# Designing against the paired strand and helix of an NAD(FAD)-dependent dehydrogenase

## The target and the starting design

This site poses a mixed chemical problem. A target strand offers its backbone for pairing, so a binder strand can line up beside it. Around that strand lie a greasy patch on a neighboring helix, a few exposed polar side chains, and positive and negative charges close together. A binder has to cover the greasy part, satisfy the polar part and put each charge opposite its partner.

The target is an NAD(FAD)-dependent dehydrogenase from Amylolactobacillus, possibly one domain of it. The binder is a 93-residue minibinder. Structures and outcomes alike were computed, by a model that scores predicted interfaces; nothing here was measured.

Target sequence: MSVTLEQDYRPEFMLSTEPILMILTWDKETREVKGAQFYSKYDCAQSANVISLAIQKHMMIDELSMVNMFFQPNYDQPVNYVNALAMEAAARA

Starting design: QDPDENRVDFDRPGVEVEPGDRYFFVEAPGDDAVRAEYVRTDDSSRLSIRLPDTDGRLVWREYEFDPEDDIEEVYEIIEDALEENGFTVVDVD

This is the structural model for those sequences.
């Protein structure tokens, strides 16, 4: 299964922001993270690393939604966009 | 080999590509993550793909081509590389 979410990577009150189009793919029966796609002018390499680790550890979308991500308004929202993506997946699973 | 371990579920949203755009793809057949990074500049389109070969060794494939405004060409290159290395690509949606 997959879900698509698009949002700004950081708060609008910052000098600038960029949208990120995101896709999370998971196994319907095990709920394990199977893949992700990120499309943006913002460099999402570190989020790709988070997904790689989640896949390697057989992490479920429910667990990914609760990862304690660091908030810093220069590079993410109070709810990090990876958490938000996993929450959307969990709501639809 | 287990067919499910070589399956890659690939969702392909249509987007327009502009200079400065980045696309990250992460997918895991089995325990090894397949990763691609696409970067569009004014002068070029560049794609780097890291994936296991049929012997399970991680290999890098790098492509540079004329600036590409159509992300579908990038998707085709990723799919071709996966299939050449023994993966079955499935369109998720």

In the starting model, binder strand 2 ran beside target residues Lys34 to Ser40, with backbone hydrogen bonds from Arg22, Phe24, Val26 and Ala28. Phe24 and Val26 also reached the target helix, around Ala45, Ala48 and Ile51. Binder strand 1 lay near target Ser2, Ile23 and Gln37.

## Strand 2 beside the target strand

The first mutant carried Phe24Met and Phe25Tyr, neighbors in the middle of strand 2. It was expected to be a weaker binder, so the starting design was kept. Phe24 had covered target Phe38, Cys44, Ala45 and Ala48, while Phe25 had rested against Gln37. The model found no placement of the mutant it could trust, so its new contacts can't be read. Losing the aromatic ring at 24 may have hurt, but the pair was not separated.

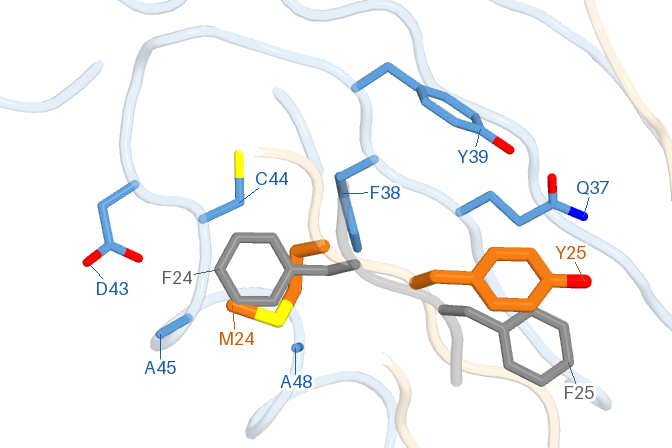
Close-up of Phe24Met and Phe25Tyr, with the old side chains in gray, the new ones in orange and target residues including Gln37, Phe38 and Ala48 in blue. The close-ups each come from a single predicted structure, whose polar contacts are dashed; the description keeps to bonds found in a majority of the models.

The next mutant combined Tyr23Ala with Phe24Trp, again in strand 2. It was expected to be a stronger binder and became the best design so far. Ala23 gave up Tyr23's hydrogen bond to target Gln37 but still touched Tyr39. Trp24 kept the backbone pairing with Phe38 and the contacts with Cys44, Ala45 and Ala48, and added Asp43. The larger aromatic surface probably helped, though the two edits were made together.

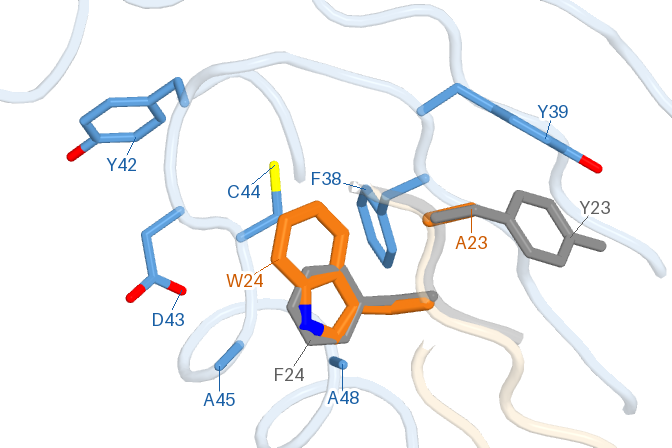
Close-up of Tyr23Ala and Phe24Trp near target Phe38, Tyr39, Asp43, Ala45 and Ala48.

Gln1Ser, in the N-terminal loop, was then paired with Glu27Tyr, near the end of strand 2. The mutant was expected to bind about as well as its parent, which was kept. Residue 1 had no steady target contact before or after. Glu27 had made only faint contact with the target strand, whereas Tyr27 lay against Gly35, Ala36 and Gln37 and hydrogen-bonded to Gln37. Those added contacts brought no visible gain in this pairing.

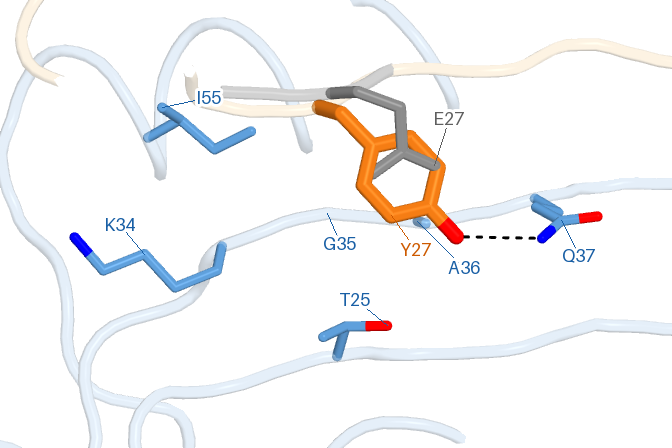
Close-up of Glu27Tyr near target Lys34, Gly35, Ala36 and Gln37.

Asp21Ala and Phe25Glu changed two more strand 2 positions. This mutant was expected to be a much weaker binder, and the best design so far stayed in place. Asp21 had formed a salt bridge with target Lys41, and Phe25 had covered Gln37 and Tyr39. The mutant had no reliable placement. Alanine cannot replace the lost negative charge, and glutamate swaps a greasy surface for a charged one; either could have contributed.

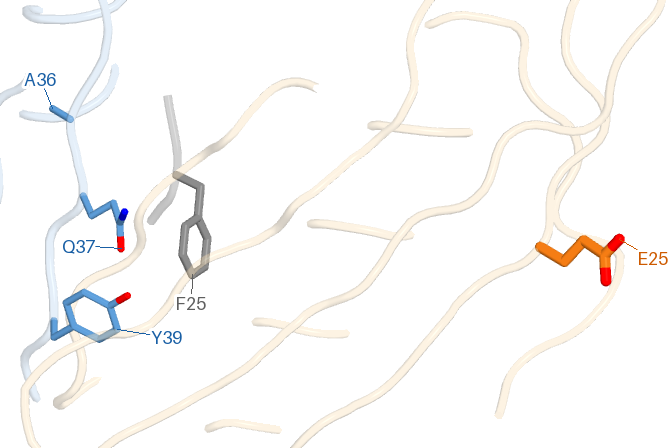
Close-up of Phe25Glu, with the variant laid onto the earlier design's pose, near target Ala36, Gln37 and Tyr39.

Ala23Leu, in strand 2, came with Arg35Gly, in strand 3. The result was expected to be a much weaker binder and was not carried forward. Leu23 still touched target Tyr39, as Ala23 had. Gly35, however, lost both the hydrogen bond and the packing that Arg35 had made with Ser52. Glycine has no side chain to replace them, a likely part of the loss, although the leucine cannot be cleared.

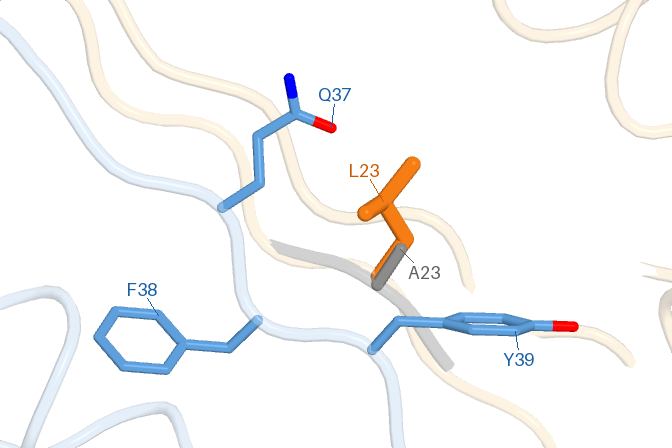
Close-up of Ala23Leu near target Gln37, Phe38 and Tyr39.

Arg22Glu and Val26Tyr altered both ends of the paired stretch of strand 2. Again a much weaker binder was expected, and the parent was retained. Arg22 had bridged to target Asp43, while Val26 had filled a patch formed by Ala48, Ile51 and Ser52. No trustworthy placement emerged for the mutant. Glutamate would put a negative charge near Asp43, which probably counted against it; tyrosine's extra bulk at 26 may also have been a problem.

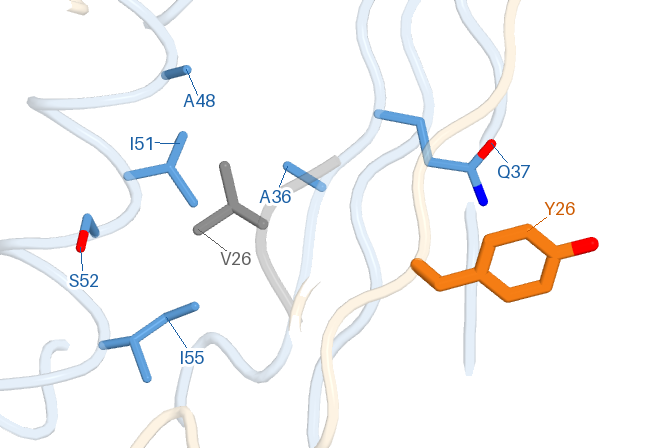
Close-up of Val26Tyr, with the variant laid onto the earlier design's pose, near target Ala36, Ala48, Ile51 and Ser52.

Asp9Tyr, in strand 1, was combined with Arg22Leu, in strand 2. This mutant, too, was expected to be a much weaker binder, leaving the best design so far unchanged. Asp9's side chain had hydrogen-bonded to the backbone of target Met1; Tyr9 made only slight contact with Thr25. Leu22 kept the backbone pairing with Ser40 but lost the contact and salt bridge with Asp43. Both edits removed a charged side chain that had a partner, a plausible shared reason.

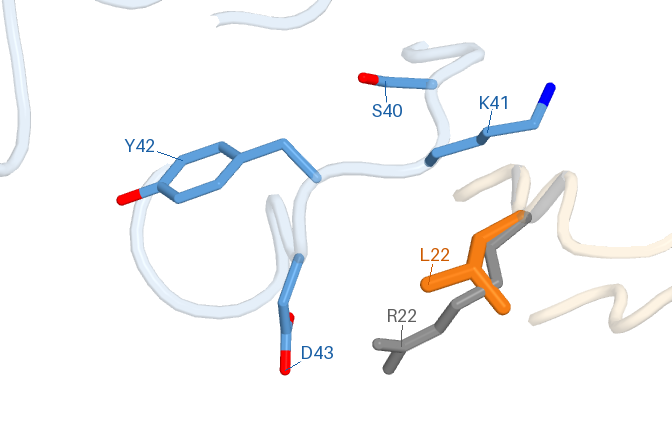
Close-up of Arg22Leu near target Ser40, Lys41, Tyr42 and Asp43.

## Strand 1 and the target's neighboring strands

Asp11Leu, in strand 1, was joined to Glu27Tyr, now tried with a different partner. The mutant was expected to be a stronger binder and replaced its parent. Asp11 had touched target Ile23; Leu11 covered both Leu21 and Ile23, and its backbone bonded to Gln37 and Tyr39. Tyr27 made the same contacts as before. Since Glu27Tyr had earlier brought no change beside Gln1Ser, the greasy leucine probably supplied much of the gain, though cooperation between the edits remains possible.

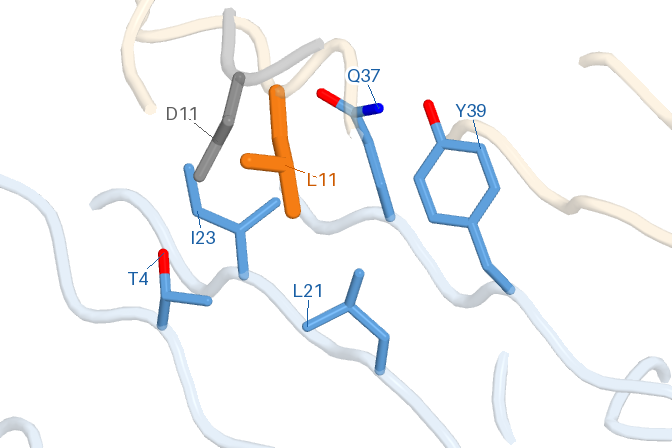
Close-up of Asp11Leu, with the old binder laid onto the new pose, near target Leu21, Ile23, Gln37 and Tyr39.

Phe10Trp, in strand 1, was tried with Ala23Thr, in strand 2. It was expected to be a much weaker binder, and the parent was kept. Phe10 had rested against target Gln37, but Trp10 only grazed it and Ile23. Thr23 gained hydrogen bonds to Gln37 and the backbone of Phe38 while still touching Tyr39. Those additions did not rescue the mutant; the bulkier tryptophan may have fitted poorly at position 10.

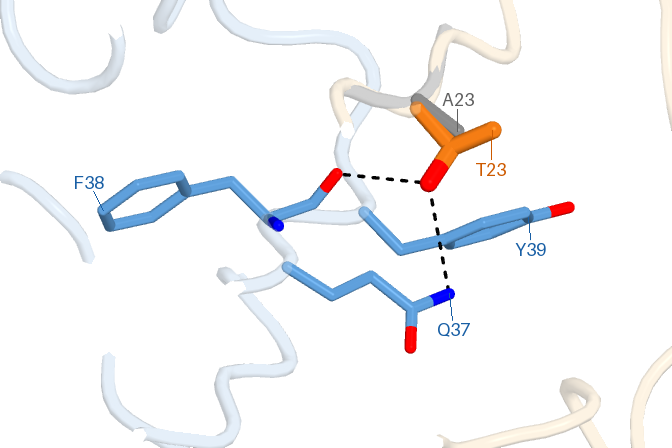
Close-up of Ala23Thr near target Gln37, Phe38 and Tyr39.

Asp9Tyr returned alongside Leu11Phe, both in strand 1. The pair was expected to be a much weaker binder and was dropped. Asp9 was by now hydrogen-bonded to target Ser2, and Tyr9 lost that bond, leaving slight contact with Thr25. Phe11 still covered Ile23 but not Leu21, and its backbone bond to Tyr39 disappeared. Replacing a charged, hydrogen-bonded side chain at 9 probably hurt, with the aromatic ring at 11 a second suspect.

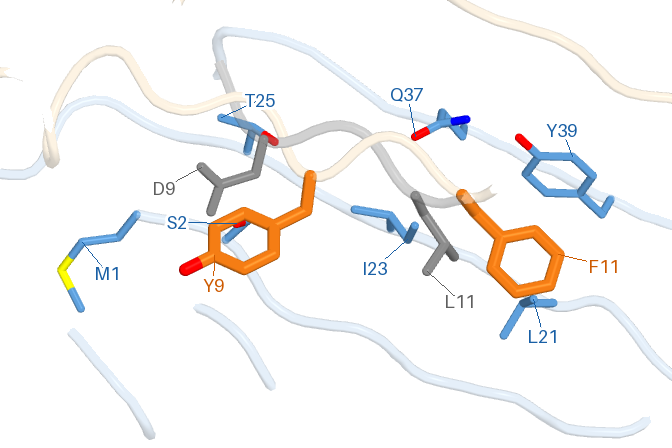
Close-up of Asp9Tyr and Leu11Phe near target Ser2, Leu21, Ile23 and Thr25.

Asn6Ser, in the loop before strand 1, was paired with Phe10Tyr. This mutant was expected to be a much weaker binder and was not kept. Asn6 had only skimmed target Lys34, and Ser6 had no steady contact. Tyr10 still lay against Gln37, just as Phe10 had. Backbone bonds from Glu5 and Arg7 to Lys34 vanished, but the direct contacts at the edited positions don't explain so large a loss.

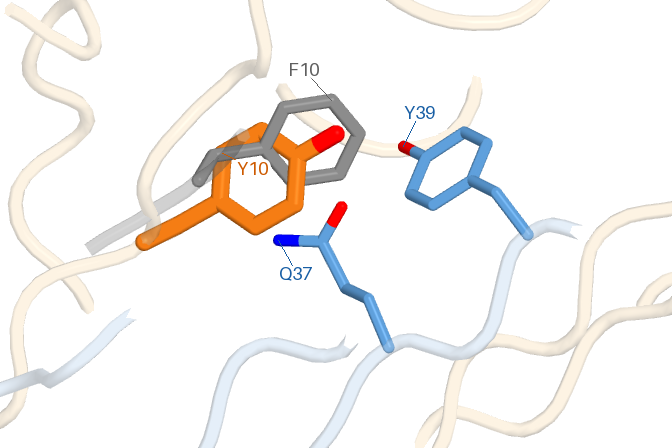
Close-up of Phe10Tyr near target Gln37 and Tyr39.

Leu11Phe appeared again, this time with Glu18Tyr in the loop before strand 2. The mutant was expected to be a weaker binder, so its parent remained the best design so far. Phe11 touched target Thr4 and Ile23 but lost Leu21 and the backbone bond to Tyr39. Tyr18 lost Glu18's salt bridge with Lys41 and found no steady contact. The missing negative charge at 18 is one likely cost, and the poorer coverage at 11 another.

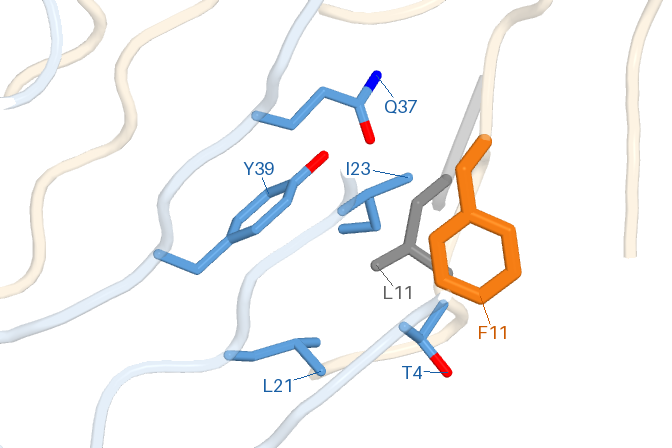
Close-up of Leu11Phe near target Thr4, Leu21, Ile23, Gln37 and Tyr39.

## The binder's ends and loops

Asp2Leu, in the N-terminal loop, was combined with Asp91Val, in strand 6. The mutant was expected to be a stronger binder and was carried forward. Neither position had a steady target contact before or after. Elsewhere, Asp4's backbone bonded to target Lys34, Pro29 met Ile55 and Arg35 lay against Ser52. The direct contacts don't explain the gain; removing two negative charges from an acidic binder facing an acidic target may have eased repulsion.

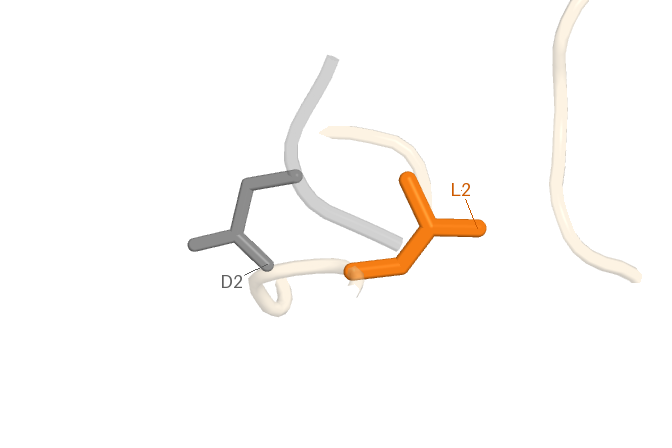
Close-up of Asp2Leu, with no target residue close enough to be drawn.

Asp4Glu, near the N-terminus, joined another trial of Glu18Tyr. A weaker binder was expected, and the parent was kept. The backbone bond from residue 4 to target Lys34 was lost, even though the edit preserved the charge. Tyr18 made only faint contact with Lys41 in place of Glu18's salt bridge; a neutral side chain cannot supply that charge pairing, which may account for part of the loss.

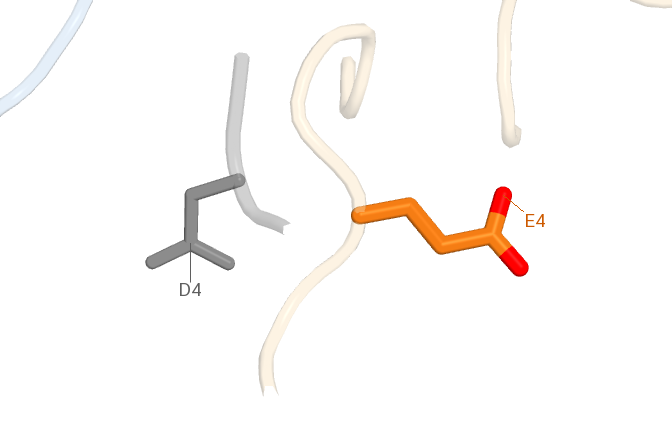
Close-up of Asp4Glu, with no target residue close enough to be drawn.

## The helical patch and its surroundings

Arg35Gln, in strand 3, was paired with Tyr75Val, in helix 1. The mutant was expected to be a much weaker binder and was set aside. Gln35 kept the hydrogen bond to target Ser52 but lost Arg35's packing there. Val75 lost Tyr75's contact with Tyr39. Both replacements were smaller and covered less of the target, a reasonable inference for the drop, though not one that divides the blame.

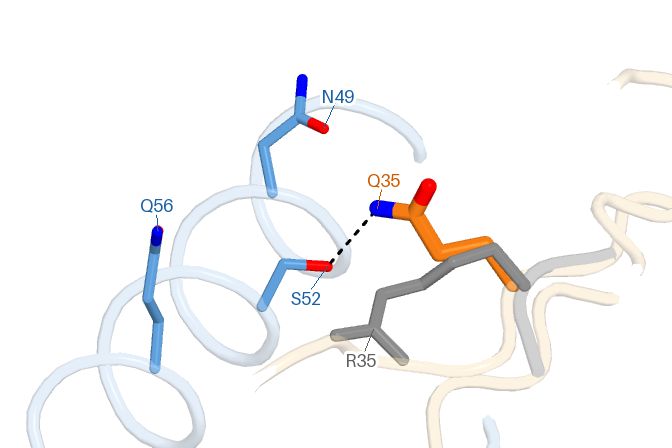
Close-up of Arg35Gln near target Asn49, Ser52 and Gln56.

Asp9Tyr was then combined with Val26Ala, linking strand 1 to strand 2. This was expected to be a much weaker binder, leaving the parent in place. Tyr9 lay against target Thr25 but lost Asp9's hydrogen bond to Ser2. Ala26 kept the backbone pairing with Ala36 and touched Ile51, but no longer reached Ala48 or Ser52. Alanine's smaller side chain probably left the patch underfilled, while the lost polar contact at 9 may also have mattered.

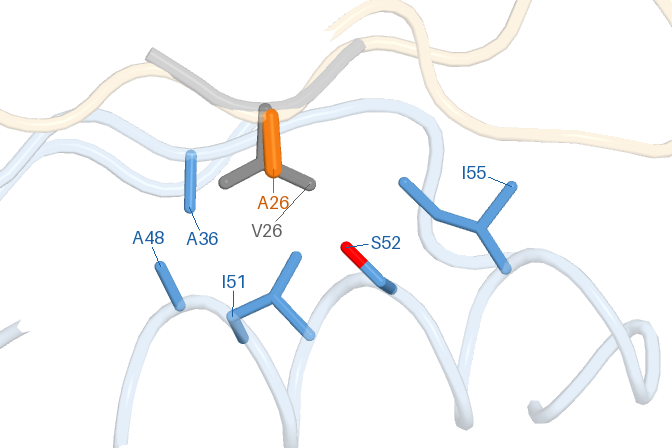
Close-up of Val26Ala near target Ala36, Ala48, Ile51 and Ser52.

Asp21Glu and Val26Leu made two conservative changes in strand 2. The mutant was nevertheless expected to be a much weaker binder, and it was not kept. Glu21 still touched target Ser40 and Lys41, but the salt bridge was gone. Leu26 retained all of Val26's contacts and added Ala36. The binder as a whole settled differently, losing bonds to Lys34 and Ser2. The contacts at 26 don't explain the result; the longer side chain at 21 may have suited the charge pairing less well.

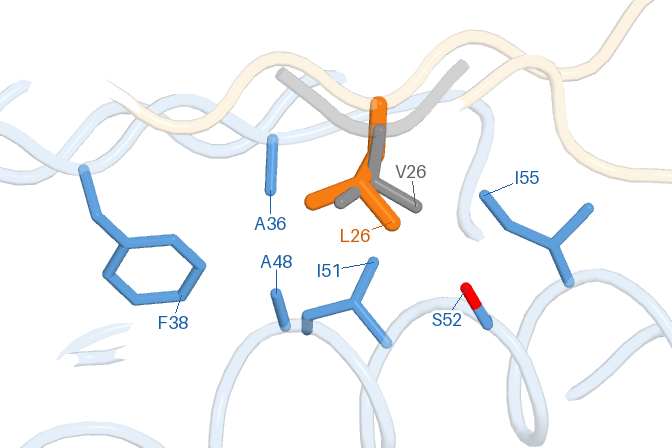
Close-up of Val26Leu near target Ala36, Phe38, Ala48, Ile51 and Ser52.

The overall best was therefore the mutant that added Asp2Leu and Asp91Val to Tyr23Ala, Phe24Trp, Asp11Leu and Glu27Tyr. It was expected to be a much stronger binder than the starting design.

Final design: QLPDENRVDFLRPGVEVEPGDRAWFVYAPGDDAVRAEYVRTDDSSRLSIRLPDTDGRLVWREYEFDPEDDIEEVYEIIEDALEENGFTVVVVD

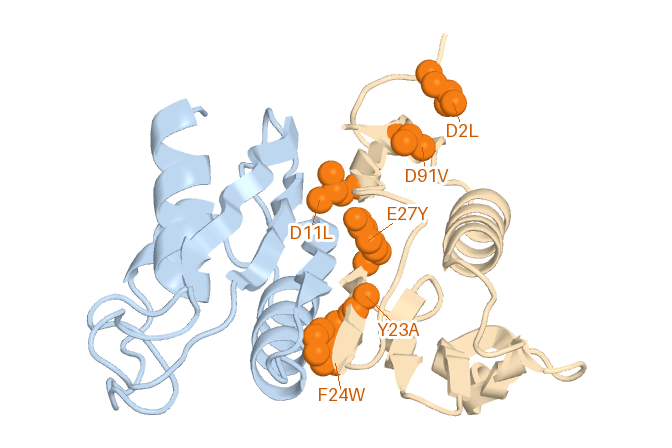
The whole final complex, with the target in pale blue, the binder in pale orange and the side chains that differ from the start as orange spheres.

## What this target wants from a binder

The predictions favor a binder strand paired with target Lys34 to Ser40, with a large aromatic side chain at 24 over Phe38 and the Cys44 to Ala48 stretch. They favor valine at 26, facing Ala48, Ile51 and Ser52: alanine, leucine and tyrosine all lost, though always with another edit. Phe25 is best left greasy and aromatic.

Charges should face their opposites. Arg22 suits Asp43, while Asp21 and Glu18 suit Lys41; every replacement tried at these positions lost, again in pairs. Glu37 still sits near Asp43 in the final model, an unfavorable match that was never tested.

On strand 1, the predictions favor a small acidic side chain at 9 near Ser2, phenylalanine at 10 and leucine at 11 over Leu21 and Ile23. Tyrosine at 9 lost with three different partners. Arg35 appears worth keeping for Ser52, and Tyr75 perhaps for Tyr39. Tyr27 is compatible with the site, but its own benefit is unproven. Ala23 worked beside Trp24, and the leucine and threonine mutants lost only in company with other edits.

The designs to avoid are those that remove a paired charge, put a negative charge near Asp43, or trade greasy cover for charge. Trimming spare negative charge away from the interface may help, but that rests on a single pair of edits.